Q: What surface does this nanobody cover on its target, an AMP-dependent synthetase/ligase domain-containing protein from Acidobacteriota?

Target: MREVKNLMADDLISTIYRERIRAARTRRFDLNAVAKASSIIIMHTLLGIELKIGRCRILCPDLTTAKYLSVFARLGVQTVAVPYDITQISRLAEDLDSSFSKMLLLTASLSTDHGERILKRAVNALIKDQRDEINSIGSGPAVPQFNQNTKQRRPQNS

Starting binder, numbered sequentially: QVQLVETGGGLVQPGGSLKLSCAASGSSLSNFLMGWYRQAPGKQRELVATMASSGFKLSEDSVKGRFTISRDNAKNTVYLQMNSLKPEDTAVYYCNALDEVSDFPSYWGQGTQVTVSS

Predicted complex (target, then binder):
Amino acid sequence: MREVKNLMADDLISTIYRERIRAARTRRFDLNAVAKASSIIIMHTLLGIELKIGRCRILCPDLTTAKYLSVFARLGVQTVAVPYDITQISRLAEDLDSSFSKMLLLTASLSTDHGERILKRAVNALIKDQRDEINSIGSGPAVPQFNQNTKQRRPQNS
Amino acid sequence: QVQLVETGGGLVQPGGSLKLSCAASGSSLSNFLMGWYRQAPGKQRELVATMASSGFKLSEDSVKGRFTISRDNAKNTVYLQMNSLKPEDTAVYYCNALDEVSDFPSYWGQGTQVTVSS
């Protein structure tokens, strides 16, 4: 874990979150995600773009925001700060996905001779570390109601 | 339950090329970190090249510029294009798939032999 974090340095998701996301003007978004979701899928439906986290579905305003949120869903973060500026979300979504991928690649590279169970444990420890750090930084206040979209859908509520 | 099958190994002369394939069944590879590893006689298994679901790639220094990992999601298959082969590339090559989303289960193929010899 320490070796991977040292190699990643400023590319860590928690560092991006602290220095680029929470430094911007943001709103809170509730993912209602569980730490061990069985799948995370972005779907194009008649309602628009939906992010499916296990059995839960979240209607997203666009594909860029869905990609952004999917990284935090993979970490198991339940609430997250989302920038207001859509152009920032696009760049951040790419950088966050690359950070997650790099973390997995480096962990796999350093664990080659230790077997699957050790690799899985190391990956899960890093995921938990990043989730805990993001949760410690916090997600900020909720969006005022007159800034919302006109439609909201809660998972498993019909 | 992902099953991985490697093909494309064989005997080749130094300077030659091979393209390894790793076909998956049982699940889509779209959320998987895919990797090629190799193990030469008397040596430990080592990472050769890896590709995350995002498309981010990493290659071991000794193969950089010669080997290229790629994937075809429509065929649920991952490839390793090996060019400018050297005798030290002789090994059994293994495909690995790590699910990036679902508690990170990992799957291995049974391997394919690559022999580079004059």

A: A mostly helical patch with adjoining loops. Every structure and binding outcome here is computed, with no measurements behind it. Each design is built on and compared with the parent, the best so far.

Q: Is Phe56→Trp a gain, a loss or neutral for binding?

A: A predicted gain, and it carries forward. The starting binder has no reliable pose, whereas Trp56 in CDR2 settles against target Ser98, Ser101, Lys102 and Leu105. The larger ring plausibly covers more of the helix.

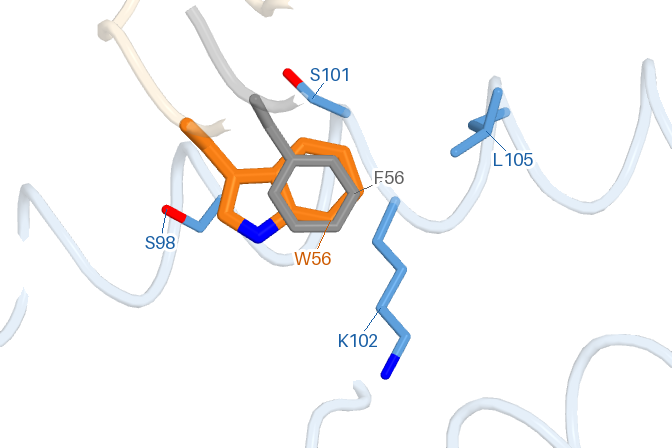
Phe56→Trp, with the old side chain gray, the new one orange, and target Ser98, Ser101, Lys102 and Leu105 blue. Here and below, any dashes link polar atoms that lie close in one sampled model; the text counts only contacts that most of the models share.

Q: Stronger or weaker with Trp56→Leu/Val101→Lys/Asp103→Trp?

A: Much weaker in the prediction, with no dependable pose. In the parent's CDR3, Val101 touches target Ile40 and Asp103 forms a salt bridge with target Lys120. Losing that charge pair or the Trp56 ring could hurt, but their effects cannot be separated.

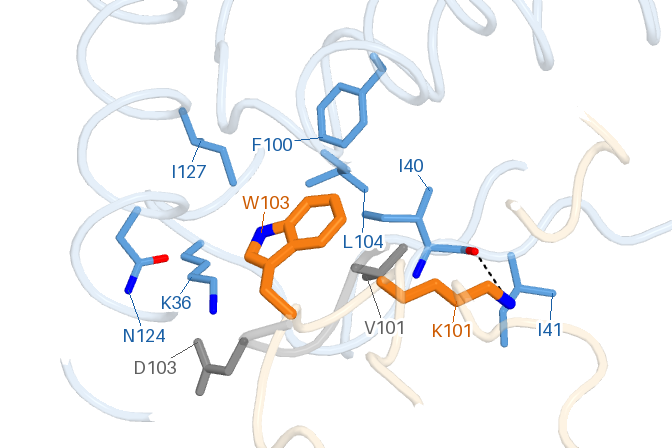
Asp103→Trp and Val101→Lys near target Lys36, Ile40 and Asn124.

Q: How would Phe104→Tyr change the interaction?

A: It would likely weaken it. Binder Phe104 nestles among target Phe100, Leu104, Val123 and Ile127. Tyrosine leaves the pose uncertain, perhaps because this greasy pocket poorly accommodates an added hydroxyl.

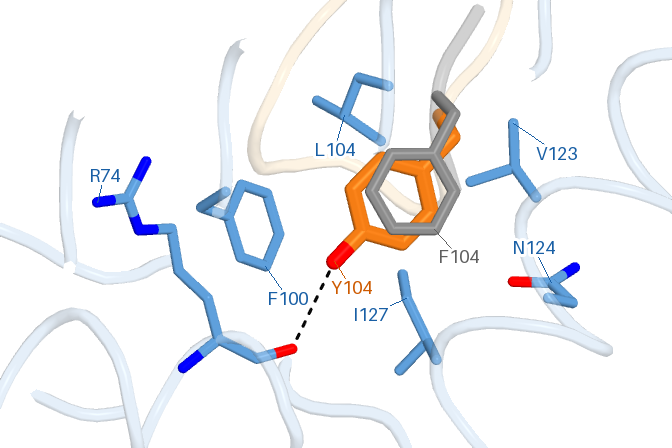
Phe104→Tyr among target Phe100, Leu104, Val123 and Ile127.

Q: Is binding lower or higher after Asn31→Thr/Leu58→Ile?

A: Lower, as modelled, with no clear placement. Binder Asn31 in CDR1 has no steady contact, while Leu58 in CDR2 rests on target Leu105. Isoleucine's earlier branching may spoil that fit, though either mutation could be responsible.

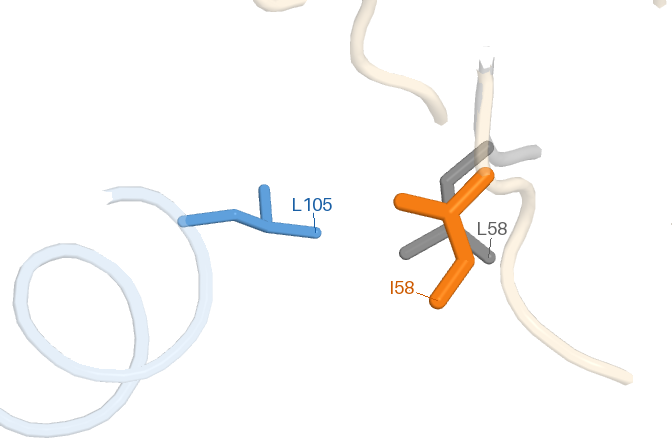
Leu58→Ile beside target Leu105.

Q: Does Leu33→Glu make the binder stickier?

A: No, it is predicted to be far less sticky. Leu33 in CDR1 lies against target Leu104 and Leu105. Burying a carboxylate between leucines would be costly, which may explain why no convincing pose remains.

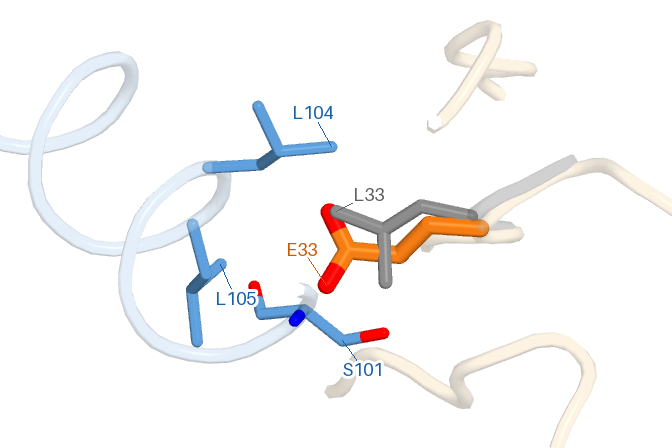
Leu33→Glu laid onto the parent's pose, near target Ser101, Leu104 and Leu105.

Q: Does binding get worse or better with Thr50→Ala/Phe104→Trp?

A: Worse, the prediction says, and the pose becomes doubtful. Thr50 in CDR2 contacts target Leu105, and binder Phe104 occupies the hydrophobic pocket. Alanine may leave a gap, tryptophan may be too bulky, or both.

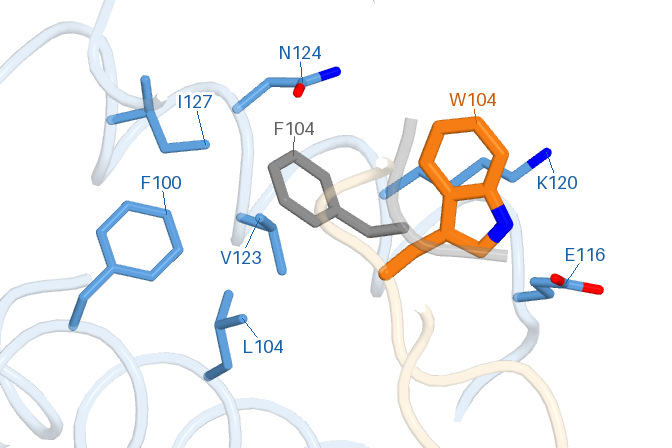
Phe104→Trp near target Phe100, Leu104, Val123 and Ile127.

Q: Gain, loss or neutral for Trp56→Tyr/Ser106→Gly?

A: A large predicted loss, without a settled pose. Binder Ser106 only grazes target Glu116, whereas Trp56 lies along the helix. The smaller ring is a plausible cause, although glycine could also loosen CDR3.

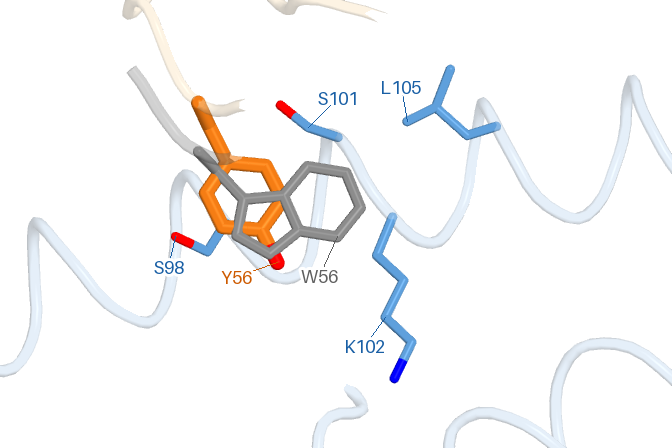
Trp56→Tyr beside target Ser98, Ser101, Lys102 and Leu105.

Q: Which word fits binding with Glu100→Gly, stronger or weaker?

A: Weaker, as computed. Glu100 in CDR3 sits near the like-charged target Asp97, but hydrogen-bonds to target Ser101 and leans on target Leu104. Glycine yields no reliable pose, suggesting that lost contacts or added flexibility outweigh any relief from repulsion.

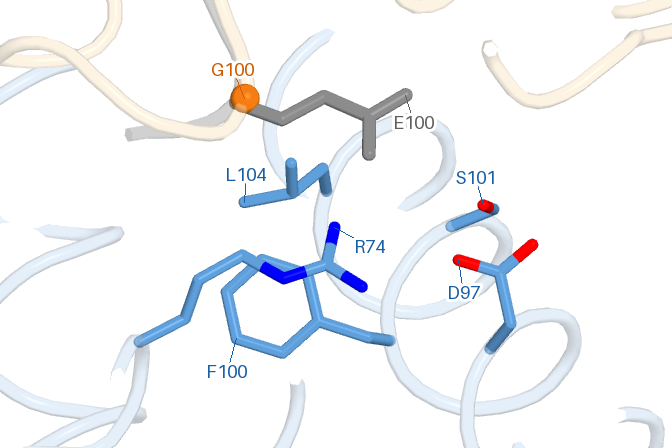
Glu100→Gly near target Asp97, Ser101 and Leu104.

Q: What would Leu98→Arg/Ser102→Gly/Ser106→Thr do to the interaction?

A: It is expected to strengthen it, and all three CDR3 mutations carry forward. Binder Leu98 touches target Leu104; Arg98 instead forms a salt bridge with target Glu116 and lies against target Leu119. Binder Thr106 meets Glu116 more fully than serine does, while Gly102, like its predecessor, only skims the loop around target Ser38.

Elsewhere, binder Ala52 gains contact with target Ser101, and binder Asp103 a backbone hydrogen bond to target Lys120. Binder Ser54 loses its hydrogen bond to target Asp97, and Trp56 leaves target Leu105. The new charge pair is an appealing explanation, but no design isolates it.

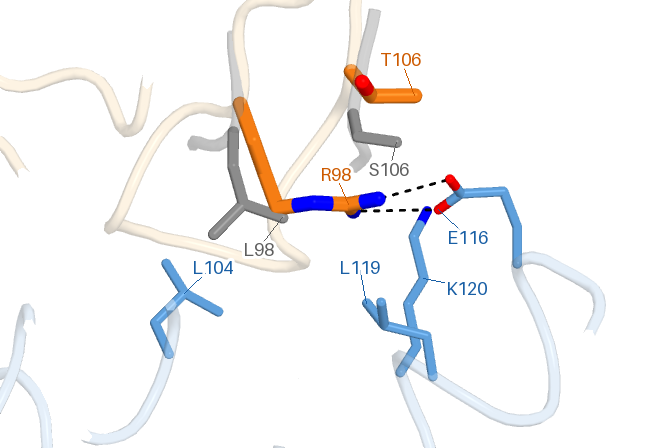
Leu98→Arg and Ser106→Thr near target Leu104, Glu116, Leu119 and Lys120.

Q: Is affinity lower or higher after Ala52→Ile/Phe104→Pro?

A: Predicted affinity is far lower, and the placement is unresolved. Isoleucine may crowd target Ser101, where the small Ala52 of CDR2 fits. Proline takes the aromatic ring out of the pocket and constrains the CDR3 backbone.

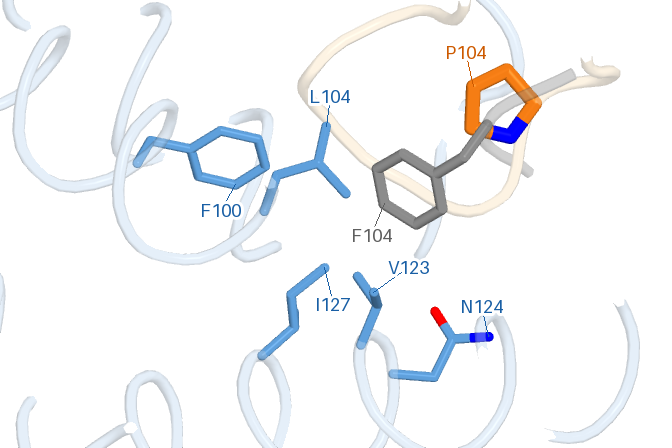
Phe104→Pro laid onto the parent's pose, among target Phe100, Leu104, Val123 and Ile127.

Q: Is the binder stickier with Trp56→Thr?

A: No, much less sticky in the model. In this parent Trp56 rests on target Ser98 and Lys102. Threonine is probably too short to span them, and no firm pose emerges.

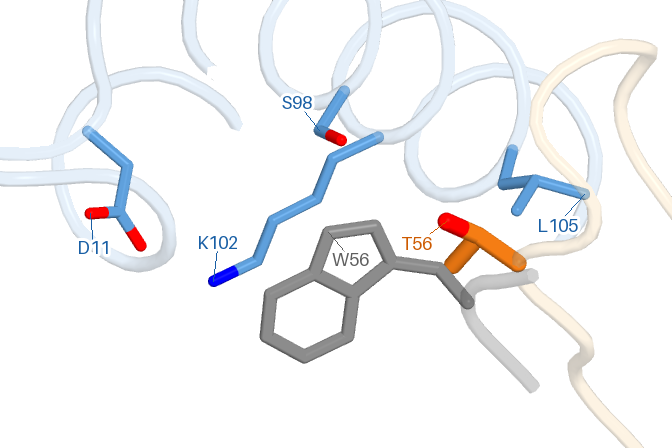
Trp56→Thr near target Ser98, Lys102 and Leu105.

Q: Worse or better with Arg98→Thr/Glu100→Arg?

A: Much worse, by prediction, with the docking uncertain. Threonine cannot keep the salt bridge to target Glu116, while arginine reverses the charge facing target Ser101 and Leu104. Either could contribute.

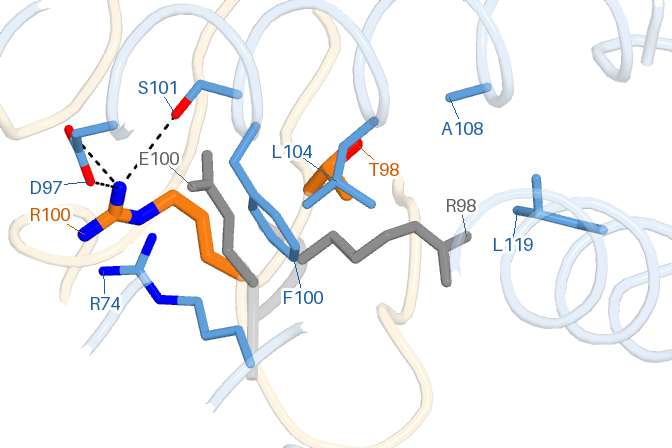
Glu100→Arg and Arg98→Thr near target Arg74, Ser101, Leu104 and Leu119.

Q: Does Arg98→Thr/Gly102→Ile/Phe104→Leu count as gain, loss or neutral?

A: A large computed loss, leaving no trustworthy pose. It removes the same salt bridge, adds bulk beside target Ala37 and Ser38, and shrinks the side chain in the pocket. Each mutation's share is unknown.

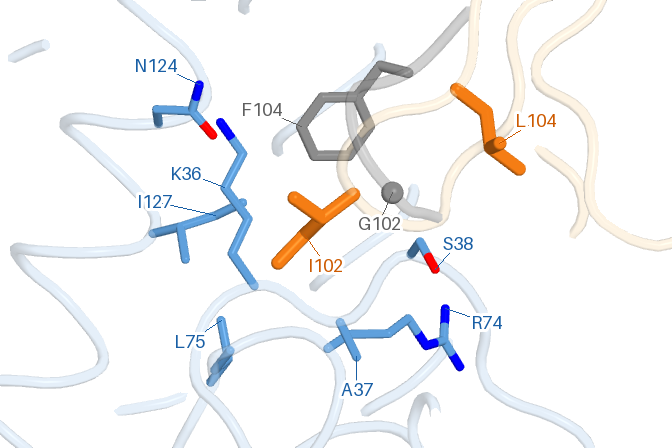
Phe104→Leu and Gly102→Ile laid onto the parent's pose, near target Ala37, Ser38, Asn124 and Ile127.

Q: Is binding stronger or weaker with Phe104→Val?

A: Predicted to be far weaker, with no clear pose. Valine probably cannot reach across target Phe100, Leu104, Val123 and Ile127 as the phenyl ring does, so hydrophobicity alone seems insufficient.

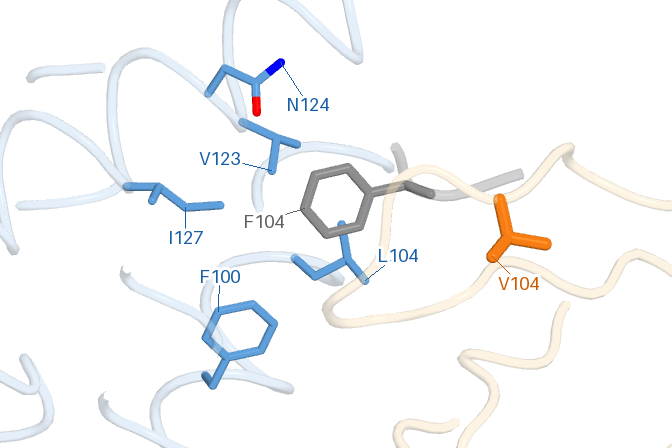
Phe104→Val laid onto the parent's pose, among target Phe100, Leu104, Val123 and Ile127.

Q: How would Leu33→Lys/Met51→Leu affect the interaction?

A: It is expected to weaken it greatly, and the pose becomes unreliable. Binder Leu33 covers target Leu104 and Leu105, while Met51 in CDR2 merely brushes the latter. Charge on this patch is the likelier problem, echoing glutamate, though lysine is not tested alone.

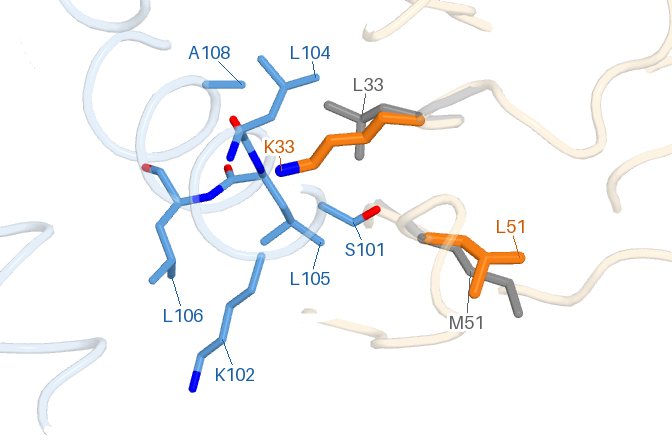
Leu33→Lys/Met51→Leu laid onto the parent's pose, near target Leu104 and Leu105.

Q: Lower or higher binding after Leu58→Phe?

A: Much lower, as modelled. Binder Leu58 fits against target Leu105, whereas phenylalanine gives no settled arrangement. Together with the isoleucine design, this suggests that leucine's shape matters here.

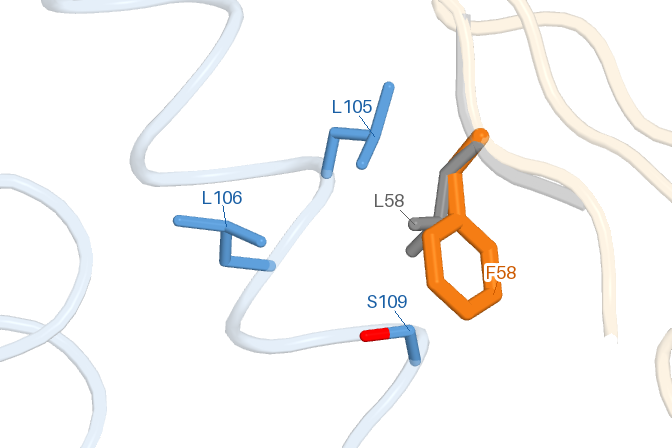
Leu58→Phe laid onto the parent's pose, beside target Leu105, Leu106 and Ser109.

Q: Does Asp99→Arg/Gly102→Ala make it stickier?

A: Yes, predicted to be far stickier, and both CDR3 mutations are kept. Binder position 99 trades a faint contact with target Leu104 for one with target Ser38. Position 102 shifts from skimming target Ala37 and Ser38 to skimming target Asn124 and Ile127. Such light contacts do not explain the gain.

The loop may be repositioning: binder Asp103 gains hydrogen bonds to target Asn124, including a backbone one. Binder Trp56 also gains one to the backbone of target Ser98. Meanwhile, binder Leu33 leaves target Leu104, binder Phe104 leaves target Ile127, and binder Glu100 loses its hydrogen bond to target Ser101.

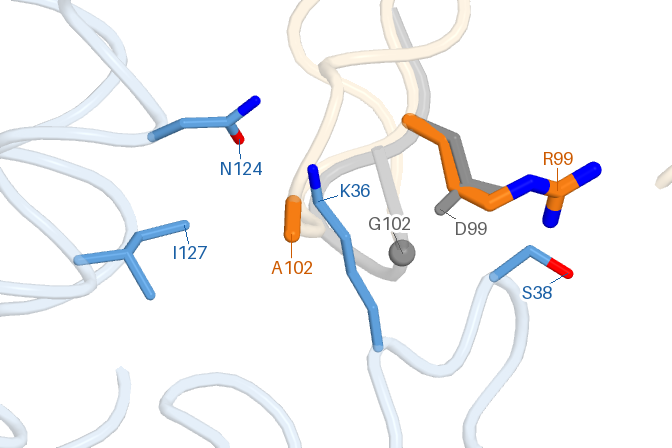
Gly102→Ala and Asp99→Arg, with the parent laid onto the new pose, near target Lys36, Ser38, Asn124 and Ile127.

Q: Which design is best overall?

A: The one carrying Phe56→Trp/Leu98→Arg/Asp99→Arg/Ser102→Ala/Ser106→Thr. It is predicted to bind far better than the start, with a confidently modelled interface.

Its sequence: QVQLVETGGGLVQPGGSLKLSCAASGSSLSNFLMGWYRQAPGKQRELVATMASSGWKLSEDSVKGRFTISRDNAKNTVYLQMNSLKPEDTAVYYCNARREVADFPTYWGQGTQVTVSS

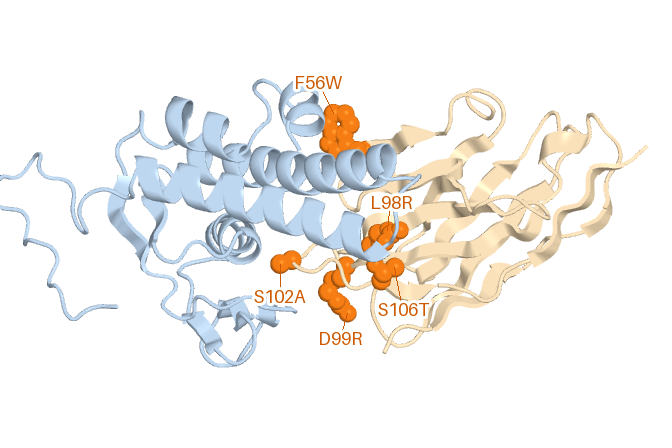
The whole complex, target pale blue and binder pale orange, with side chains that differ from the start as orange spheres.

Q: What does this target want from a binder?

A: The predictions favor snug, uncharged packing around target Leu105, supplied by binder Leu33, Thr50, Ala52 and Leu58, with framework Leu47 against target Ser109 and Thr112. They favor tryptophan at binder position 56, lying on target Lys102 and hydrogen-bonding to target Ser98, and phenylalanine at binder position 104, against target Leu104, Leu119 and Val123.

Around that core, the favored design pairs binder Arg98 with target Glu116 and binder Asp103 with target Lys36 and Asn124. It keeps binder Glu100 against target Ser101 and Leu104, and carries Arg99 and Ala102 together in CDR3.

On the binder, the predictions argue against charge at position 33, smaller side chains at 56, an aromatic ring at 58, glycine at 100, and a smaller, bulkier or more polar replacement for Phe104.